Researcher: The surface this binder covers is a patch of strands, with a short helical stretch and loops beside it, on a GNAT family acetyltransferase from Eubacteriales. The binder is a helical miniprotein of 89 residues.

Target sequence: MEENRFEIPKADYFTLNYNIYCGSMDGFNYRLNAKNKETITVSVWMGRLCLEKSELAAEESFPLDEEGYQKALSWLETQFQALHKGGTV

Starting binder sequence: SLRQLKRALKEAKQAQDEAPEEEQEHYNFLIYQLENLISAAENSGSRKQRRLFRRLKRMARRKLRREARKVRKHRRVRRLLRRILRLIQ

Computed backbone of the complex, before any changes:
Amino acid sequence: MEENRFEIPKADYFTLNYNIYCGSMDGFNYRLNAKNKETITVSVWMGRLCLEKSELAAEESFPLDEEGYQKALSWLETQFQALHKGGTV
Amino acid sequence: SLRQLKRALKEAKQAQDEAPEEEQEHYNFLIYQLENLISAAENSGSRKQRRLFRRLKRMARRKLRREARKVRKHRRVRRLLRRILRLIQ
Repeated sequence: MEENRFEIPKADYFTLNYNIYCGSMDGFNYRLNAKNKETITVSVWMGRLCLEKSELAAEESFPLDEEGYQKALSWLETQFQALHKGGTV
Repeated sequence: SLRQLKRALKEAKQAQDEAPEEEQEHYNFLIYQLENLISAAENSGSRKQRRLFRRLKRMARRKLRREARKVRKHRRVRRLLRRILRLIQ
């Protein structure tokens, strides 16, 4: 439940404010985007460039509510582990 | 102010273009913090939204102070980091 290694703000940051939140961890980059007021869209990419100059590794949308927020965090963790599995740099 | 945050973001991106490879992840960190702060500031019209912005600022200050220890030897990065801290105190 409290497995947020990314230190992403709580759900109300997205559900009340329709904000974005960007971060990275060891070359793994992510953006949570709630600006459409309907979903939380999570984009992930690797490397040292911003999303606009990078190719997405994955992207998924979730309902803009507490349940969707929790699913988004779980999905993000799965992507992090998949992109770092096997020790590839 | 929002204008000063946007100016700092522009400077951070320009500095990253000139920076050595070893500093790239530090500039990404600063750029992401600035983008998050700008998004939250643009969406802070109501009392609830202003409270969420203050919470984001506290989170950003903690993250920036933690990063400061990692960039002690990176003078230009450190200067930009301290500027961001002044803008959000």

Modeller: Every structure and binding outcome here is a computed prediction, and none comes from an experiment. At the start, binder helix 2 lies across the target strand from Ile20 to Ser24 and reaches the loop at Arg48. Helix 3 covers target residues between Glu7 and Asn17. Each variant is built on, and compared with, the best design so far, called the reference.

Researcher: In helix 2, Glu21 grazes target Arg48, and Glu35 grazes target Ile20, Cys22 and Arg31. What do E21Q and E35G do together?

Modeller: The variant ranks about level, so the reference stays. Gln21 rests against target Arg48, Gly35 has no lasting contact, and binder Asn28 and Tyr32 reach target Cys50. Neither glutamate seems essential here.

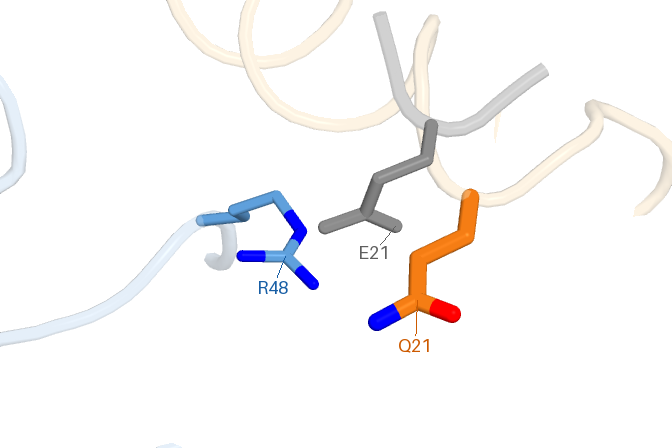
E21Q beside target Arg48, with the old side chain in gray, the new one in orange and target residues in blue. The close-ups each come from a single predicted structure, whose polar contacts are dashed; the text counts only contacts that most of the models share.

Researcher: Binder Ser39 hydrogen-bonds to target Asn19 and the backbone of Ile20. What about S39Q?

Modeller: Computed binding holds steady, and serine stays. Glutamine keeps the backbone bond and leans on Asn19 instead of bonding to it, which suggests room for a longer polar side chain.

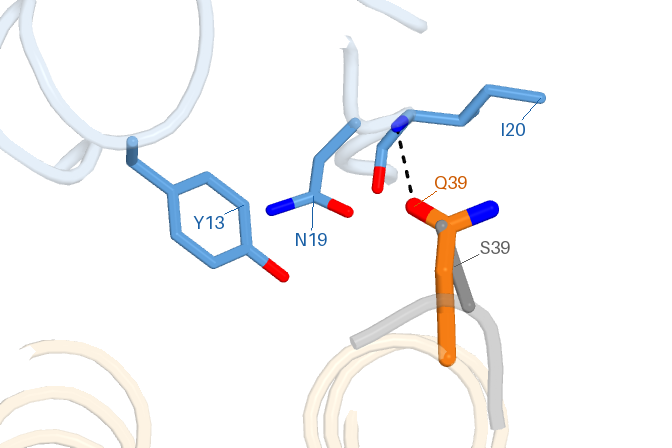
S39Q with target Tyr13, Asn19 and Ile20.

Researcher: In helix 3, Met59 sits against target Pro9. How does M59Y fare?

Modeller: It scores below the reference. Tyrosine still meets Pro9, so the contacts don't explain the drop. Perhaps flexible methionine fits there more easily than a rigid ring.

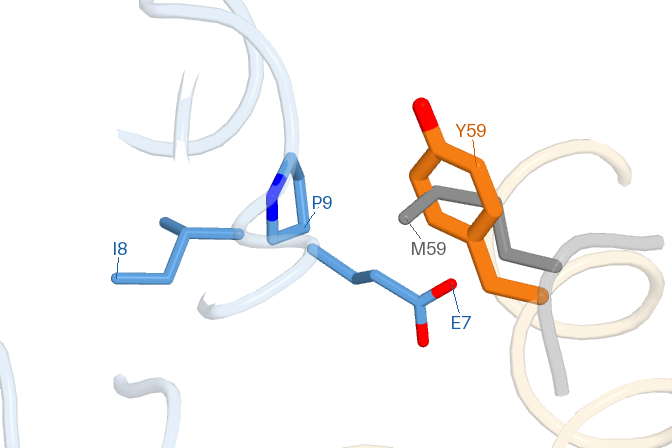
M59Y with target Glu7, Ile8 and Pro9.

Researcher: Binder Asn36 lies against target Tyr21 and Cys22 and hydrogen-bonds to the Cys22 backbone. What happens with N36D?

Modeller: Computed binding goes down. Aspartate keeps those contacts, but binder Asn43 and Lys63 lose hydrogen bonds to target Asn17 and Glu7, even as helix 1 gains contacts. A plausible cost is holding a negative charge against the strand, partly shielded from water.

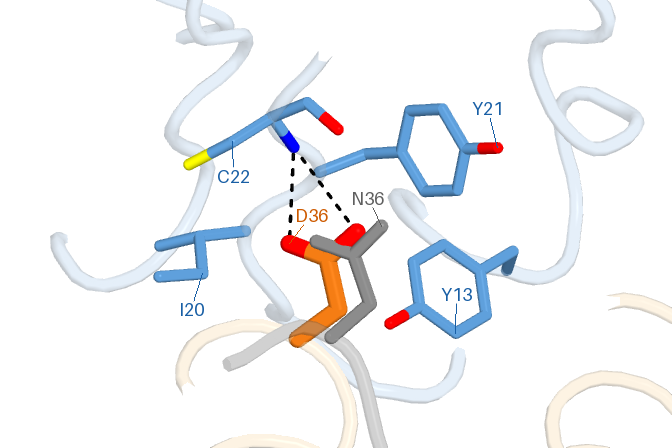
N36D with target Tyr13, Ile20, Tyr21 and Cys22.

Researcher: And N36I at that position, paired with R66G, where the binder's arginine forms a salt bridge with target Glu7?

Modeller: The pair is predicted to destabilize the complex. Isoleucine still touches Tyr21 and Cys22, but its side chain cannot hydrogen-bond, and glycine gives up the salt bridge. Either loss could be responsible.

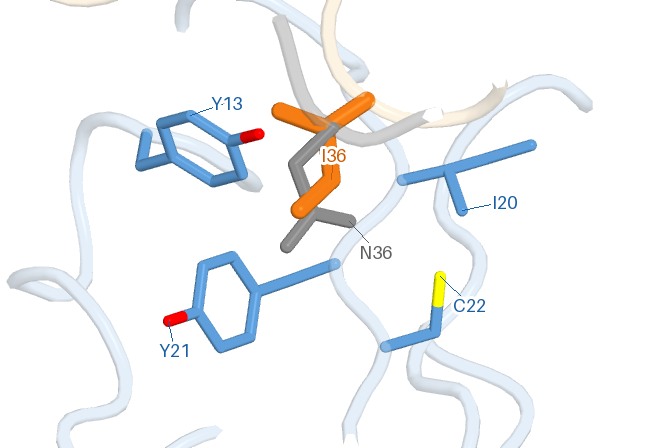
N36I with target Tyr13, Ile20, Tyr21 and Cys22.

Researcher: Binder Leu56 nestles against target Tyr13 and Tyr21. What does L56K do?

Modeller: By the model, it is less likely to bind. Lysine keeps only Tyr13, and binder Met59 comes away from target Pro9. The two aromatic rings probably suit a hydrophobic neighbor better than a charged one.

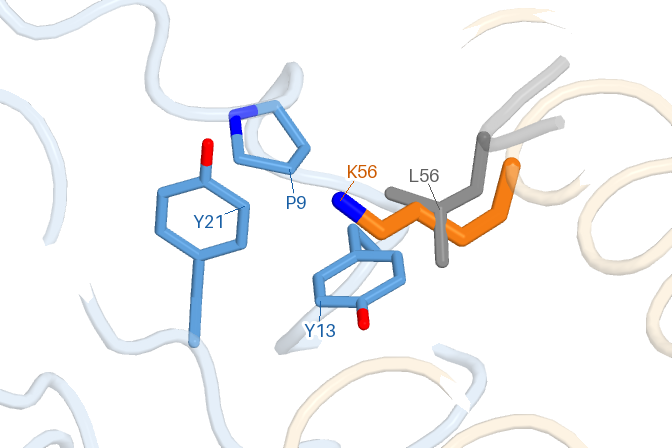
L56K with target Pro9, Tyr13 and Tyr21.

Researcher: Binder Gln24 rests on target Arg48. How does Q24W compare?

Modeller: It ranks about the same and is not carried forward. Tryptophan lies on target Leu49 instead, which binder Asn28 also reaches. That looks like an even trade along the loop.

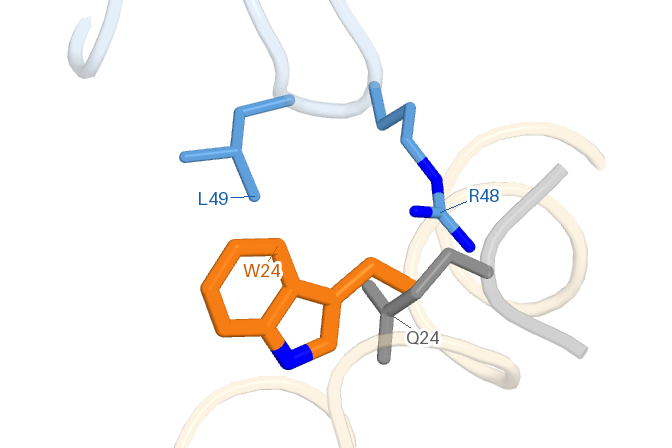
Q24W with target Arg48 and Leu49.

Researcher: N36F replaces the asparagine bonded to target Cys22, and R55G replaces an arginine paired with target Asp12. What is their joint effect?

Modeller: The variant ranks lower. Phenylalanine touches target Pro9, Tyr13, Asn19 and Tyr21, but the Cys22 bond and the Asp12 salt bridge vanish. Binder Tyr32 and Ser39 lose hydrogen bonds too. The ring may unseat helix 2, though its effect can't be separated from the glycine's.

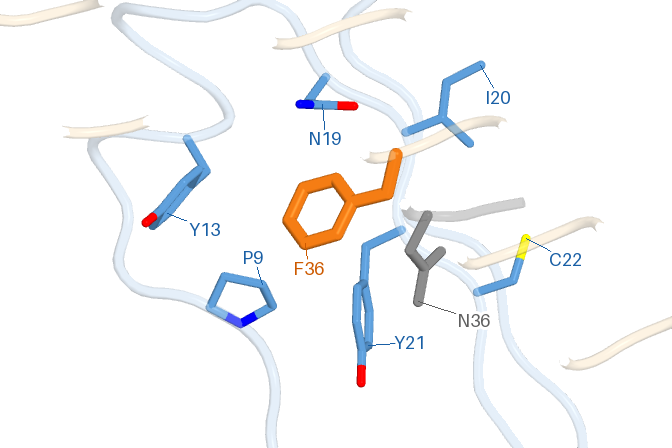
N36F with target Pro9, Tyr13, Asn19, Tyr21 and Cys22.

Researcher: Binder Tyr32 covers target Cys22, Gly23, Ser24 and Trp45 and hydrogen-bonds to Asn29. What comes of Y32H?

Modeller: Computed binding goes up, and this becomes the reference. Histidine keeps those contacts and adds a hydrogen bond to the Gly23 backbone. In helix 1, Lys13 engages target Glu52 and Lys53, and Gln16 bonds to the target's Arg48 backbone. Those helix 1 contacts also appear in lower-ranked variants, so the smaller ring's polar fit to the strand is the likelier explanation.

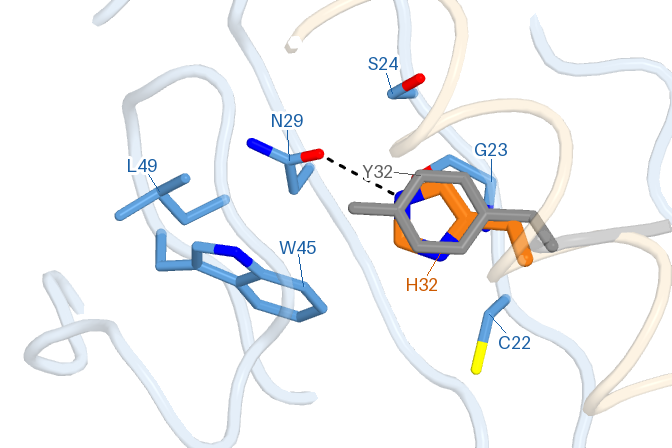
Y32H with target Cys22, Gly23, Ser24, Asn29 and Trp45.

Researcher: In this reference, binder Asp17 forms a salt bridge with target Lys53. Binder Asn28 touches target Arg48 and Leu49 and bonds to Asn29 and the Cys50 backbone. What about D17W with N28D?

Modeller: That variant scores far below the reference. Trp17 finds no stable partner, and Asp28 keeps only the Arg48 contact. Losing the salt bridge and the amide's hydrogen bonds probably loosens the hold on this loop, though each mutation's share is unknown.

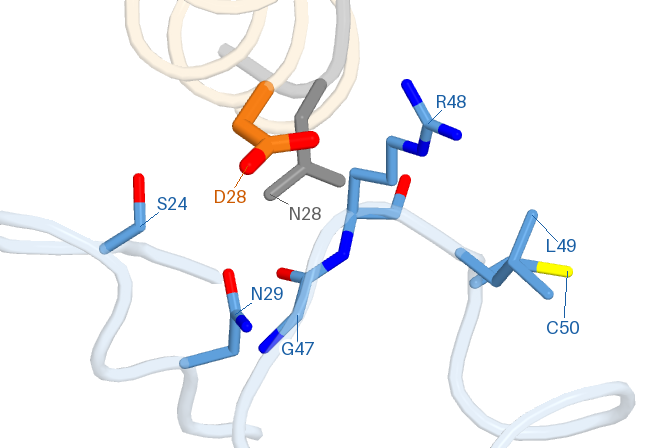
N28D with target Asn29, Arg48, Leu49 and Cys50.

Researcher: Suppose the same asparagine changes through N28H, alongside E35Q, where the glutamate only brushes target Ile20 and Cys22?

Modeller: Computed binding falls. His28 keeps the bond to target Asn29 but bonds to the backbone of Arg48 instead of Cys50, while Gln35 stays peripheral. Binder Lys13 loses its links to target Glu52 and Lys53. The ring may shift that loop, but E35Q could also contribute.

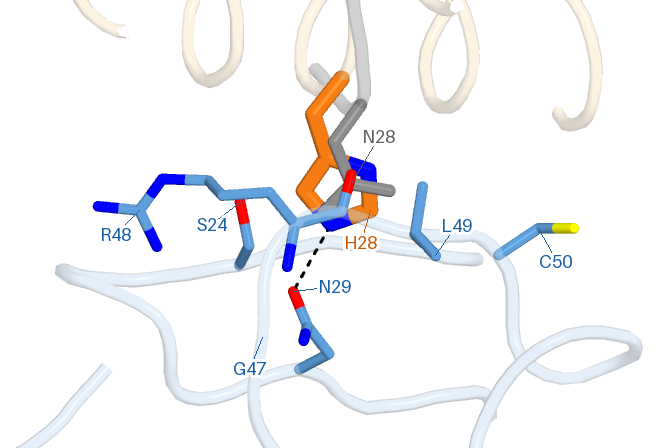
N28H with target Asn29, Arg48, Leu49 and Cys50.

Researcher: Binder Ala40 is just within reach of target Tyr13, Asn17 and Asn19. What does A40L give?

Modeller: It ranks lower. Both Leu40 and binder Leu52 gain contact with Tyr13, so the contacts offer no clear cause. Leucine may be too bulky for the space.

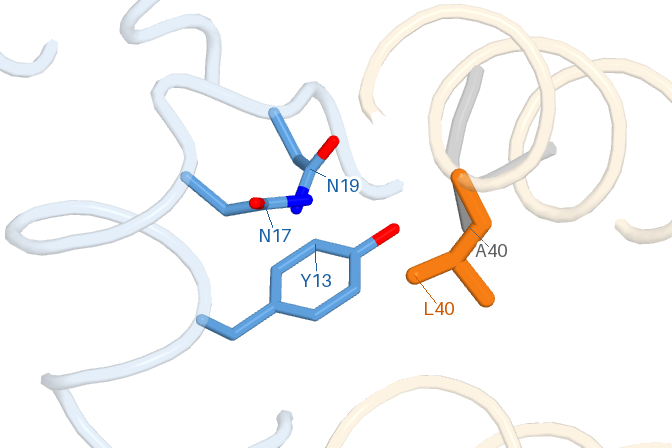
A40L with target Tyr13, Asn17 and Asn19.

Researcher: Binder Glu21 now forms a salt bridge with target Arg48, while the binder's own Lys48 has no regular partner. How do E21M and K48R fare?

Modeller: Predicted binding is essentially unchanged, and neither is kept. Met21 touches target Arg48 without the charge pairing, and the new binder arginine reaches target Leu16. The effects may cancel, or both may be small.

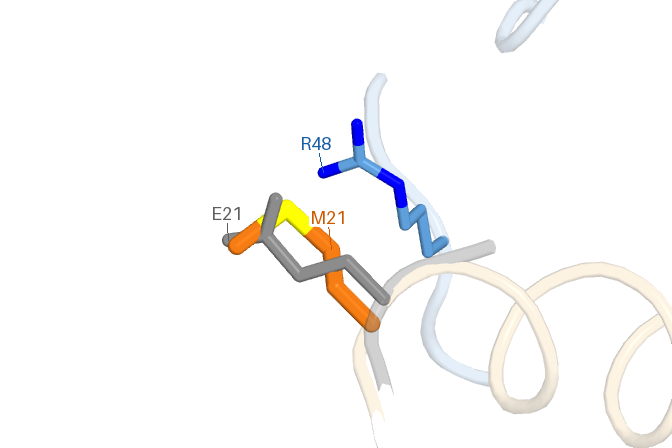
E21M with target Arg48.

Researcher: Binder Gln16 bonds to the target's Arg48 backbone and touches Leu49, and binder His32 bonds to target Gly23 and Asn29. What follows from Q16R with H32A?

Modeller: The model makes this variant far less likely to bind. Ala32 retains only contact with target Cys22, and Arg16, now against target Cys50, brings its positive charge near target Lys53. Both the lost ring and the charge repulsion are plausible causes.

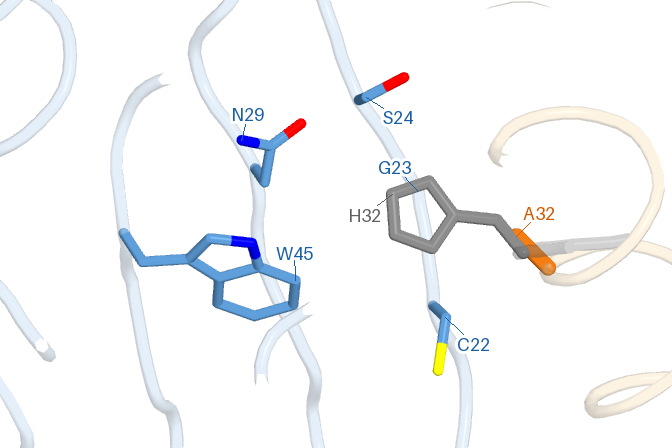
H32A with target Cys22, Gly23, Ser24, Asn29 and Trp45.

Researcher: What about E35D alone, at the glutamate that skims target Ile20 and Cys22?

Modeller: It scores level with the reference, which stands. Aspartate skims the same residues, so shortening this side chain apparently matters little here.

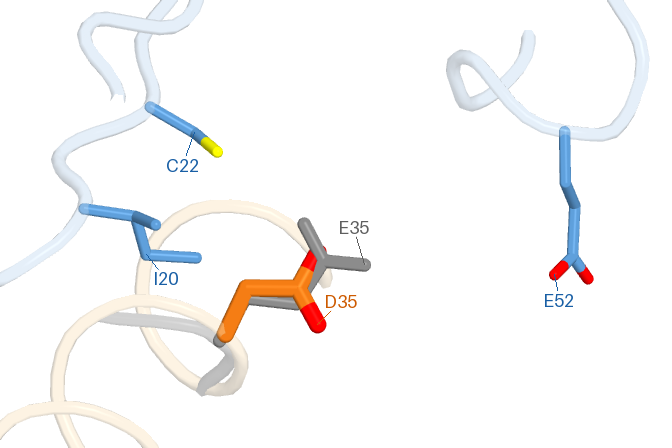
E35D with target Ile20, Cys22 and Glu52.

Researcher: Ala15 in helix 1 makes no persistent contact with the target. What does A15G change?

Modeller: The ranking hardly moves, and alanine stays. Glycine doesn't engage the target either, consistent with a position outside the interface.

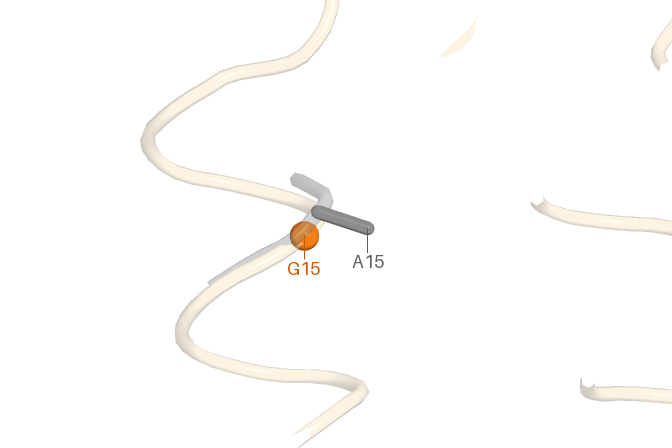
A15G, with no target residue near enough to be drawn.

Researcher: Binder Gln49 lies against target Asn17 and hydrogen-bonds to it. How does Q49G do?

Modeller: It is predicted to stabilize the complex, and joins Y32H in the reference. Glycine scarcely reaches Asn17, but the backbone of binder Asn43 regains a bond to it. Binder Lys48 meets target Leu16, and binder Glu35 meets target Cys22. Removing the side chain may let its neighbors settle closer.

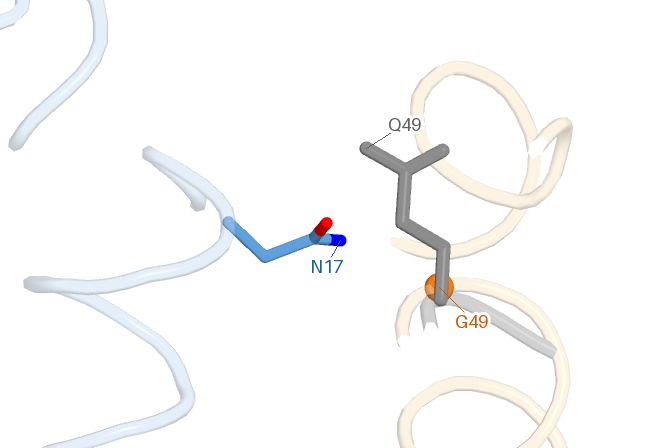
Q49G with target Asn17.

Researcher: With Glu35 on target Cys22 and Lys48 on target Leu16, what do E35D and K48R do together?

Modeller: The variant ranks higher and becomes the reference. Asp35 eases away from Cys22, binder Arg48 keeps the Leu16 contact, and binder His32 picks up contact with target Ser24. These small shifts don't clearly explain the gain. Each mutation appears in an earlier variant with no net effect, so the pairing or the Gly49 background may matter.

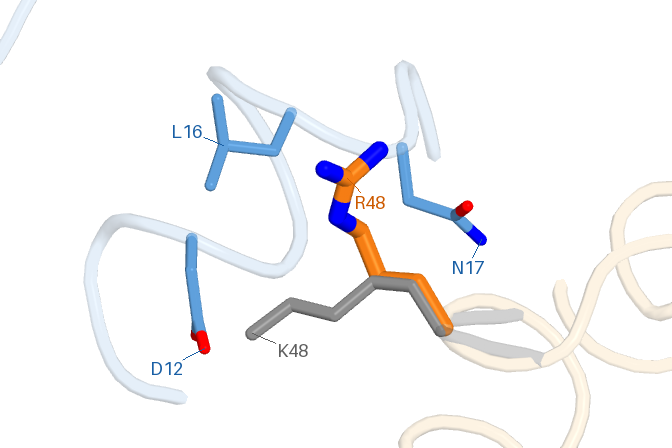
Binder mutation K48R with target Asp12, Leu16 and Asn17.

Researcher: Which design comes out best overall?

Modeller: The one carrying Y32H, E35D, K48R and Q49G. It ranks far above the start, and its interface is predicted with confidence.

Final binder sequence: SLRQLKRALKEAKQAQDEAPEEEQEHYNFLIHQLDNLISAAENSGSRRGRRLFRRLKRMARRKLRREARKVRKHRRVRRLLRRILRLIQ

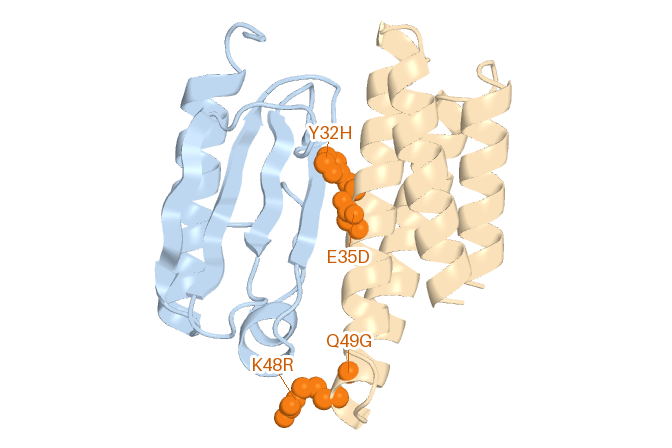
The final complex, with the target in pale blue, the binder in pale orange and side chains that differ from the start as orange spheres.

Researcher: So what does this target want from a binder?

Modeller: The predictions favor compact hydrogen-bonding side chains along helix 2, facing the target's backbone: Asn28 for Cys50, His32 for Gly23 and Asn36 for Cys22. Position 39 accepts serine or glutamine. On helix 3, they favor hydrophobic Leu56 against target Tyr13 and Tyr21, Met59 against target Pro9, and glycine at 49. With that glycine present, binder Asp35 and Arg48 are favored as a pair.

Around this core, binder Lys13, Asp17, Arg55 and Arg66 form salt bridges with target Glu52, Lys53, Asp12 and Glu7, respectively, though no variant isolates their value. The predictions argue against a negative charge at 36, lysine at 56, leucine at 40 and tyrosine at 59. On the less direct evidence of paired mutations, they also disfavor replacing Asn28, making position 36 hydrophobic, removing the ring at 32, or placing a positive charge beside target Lys53.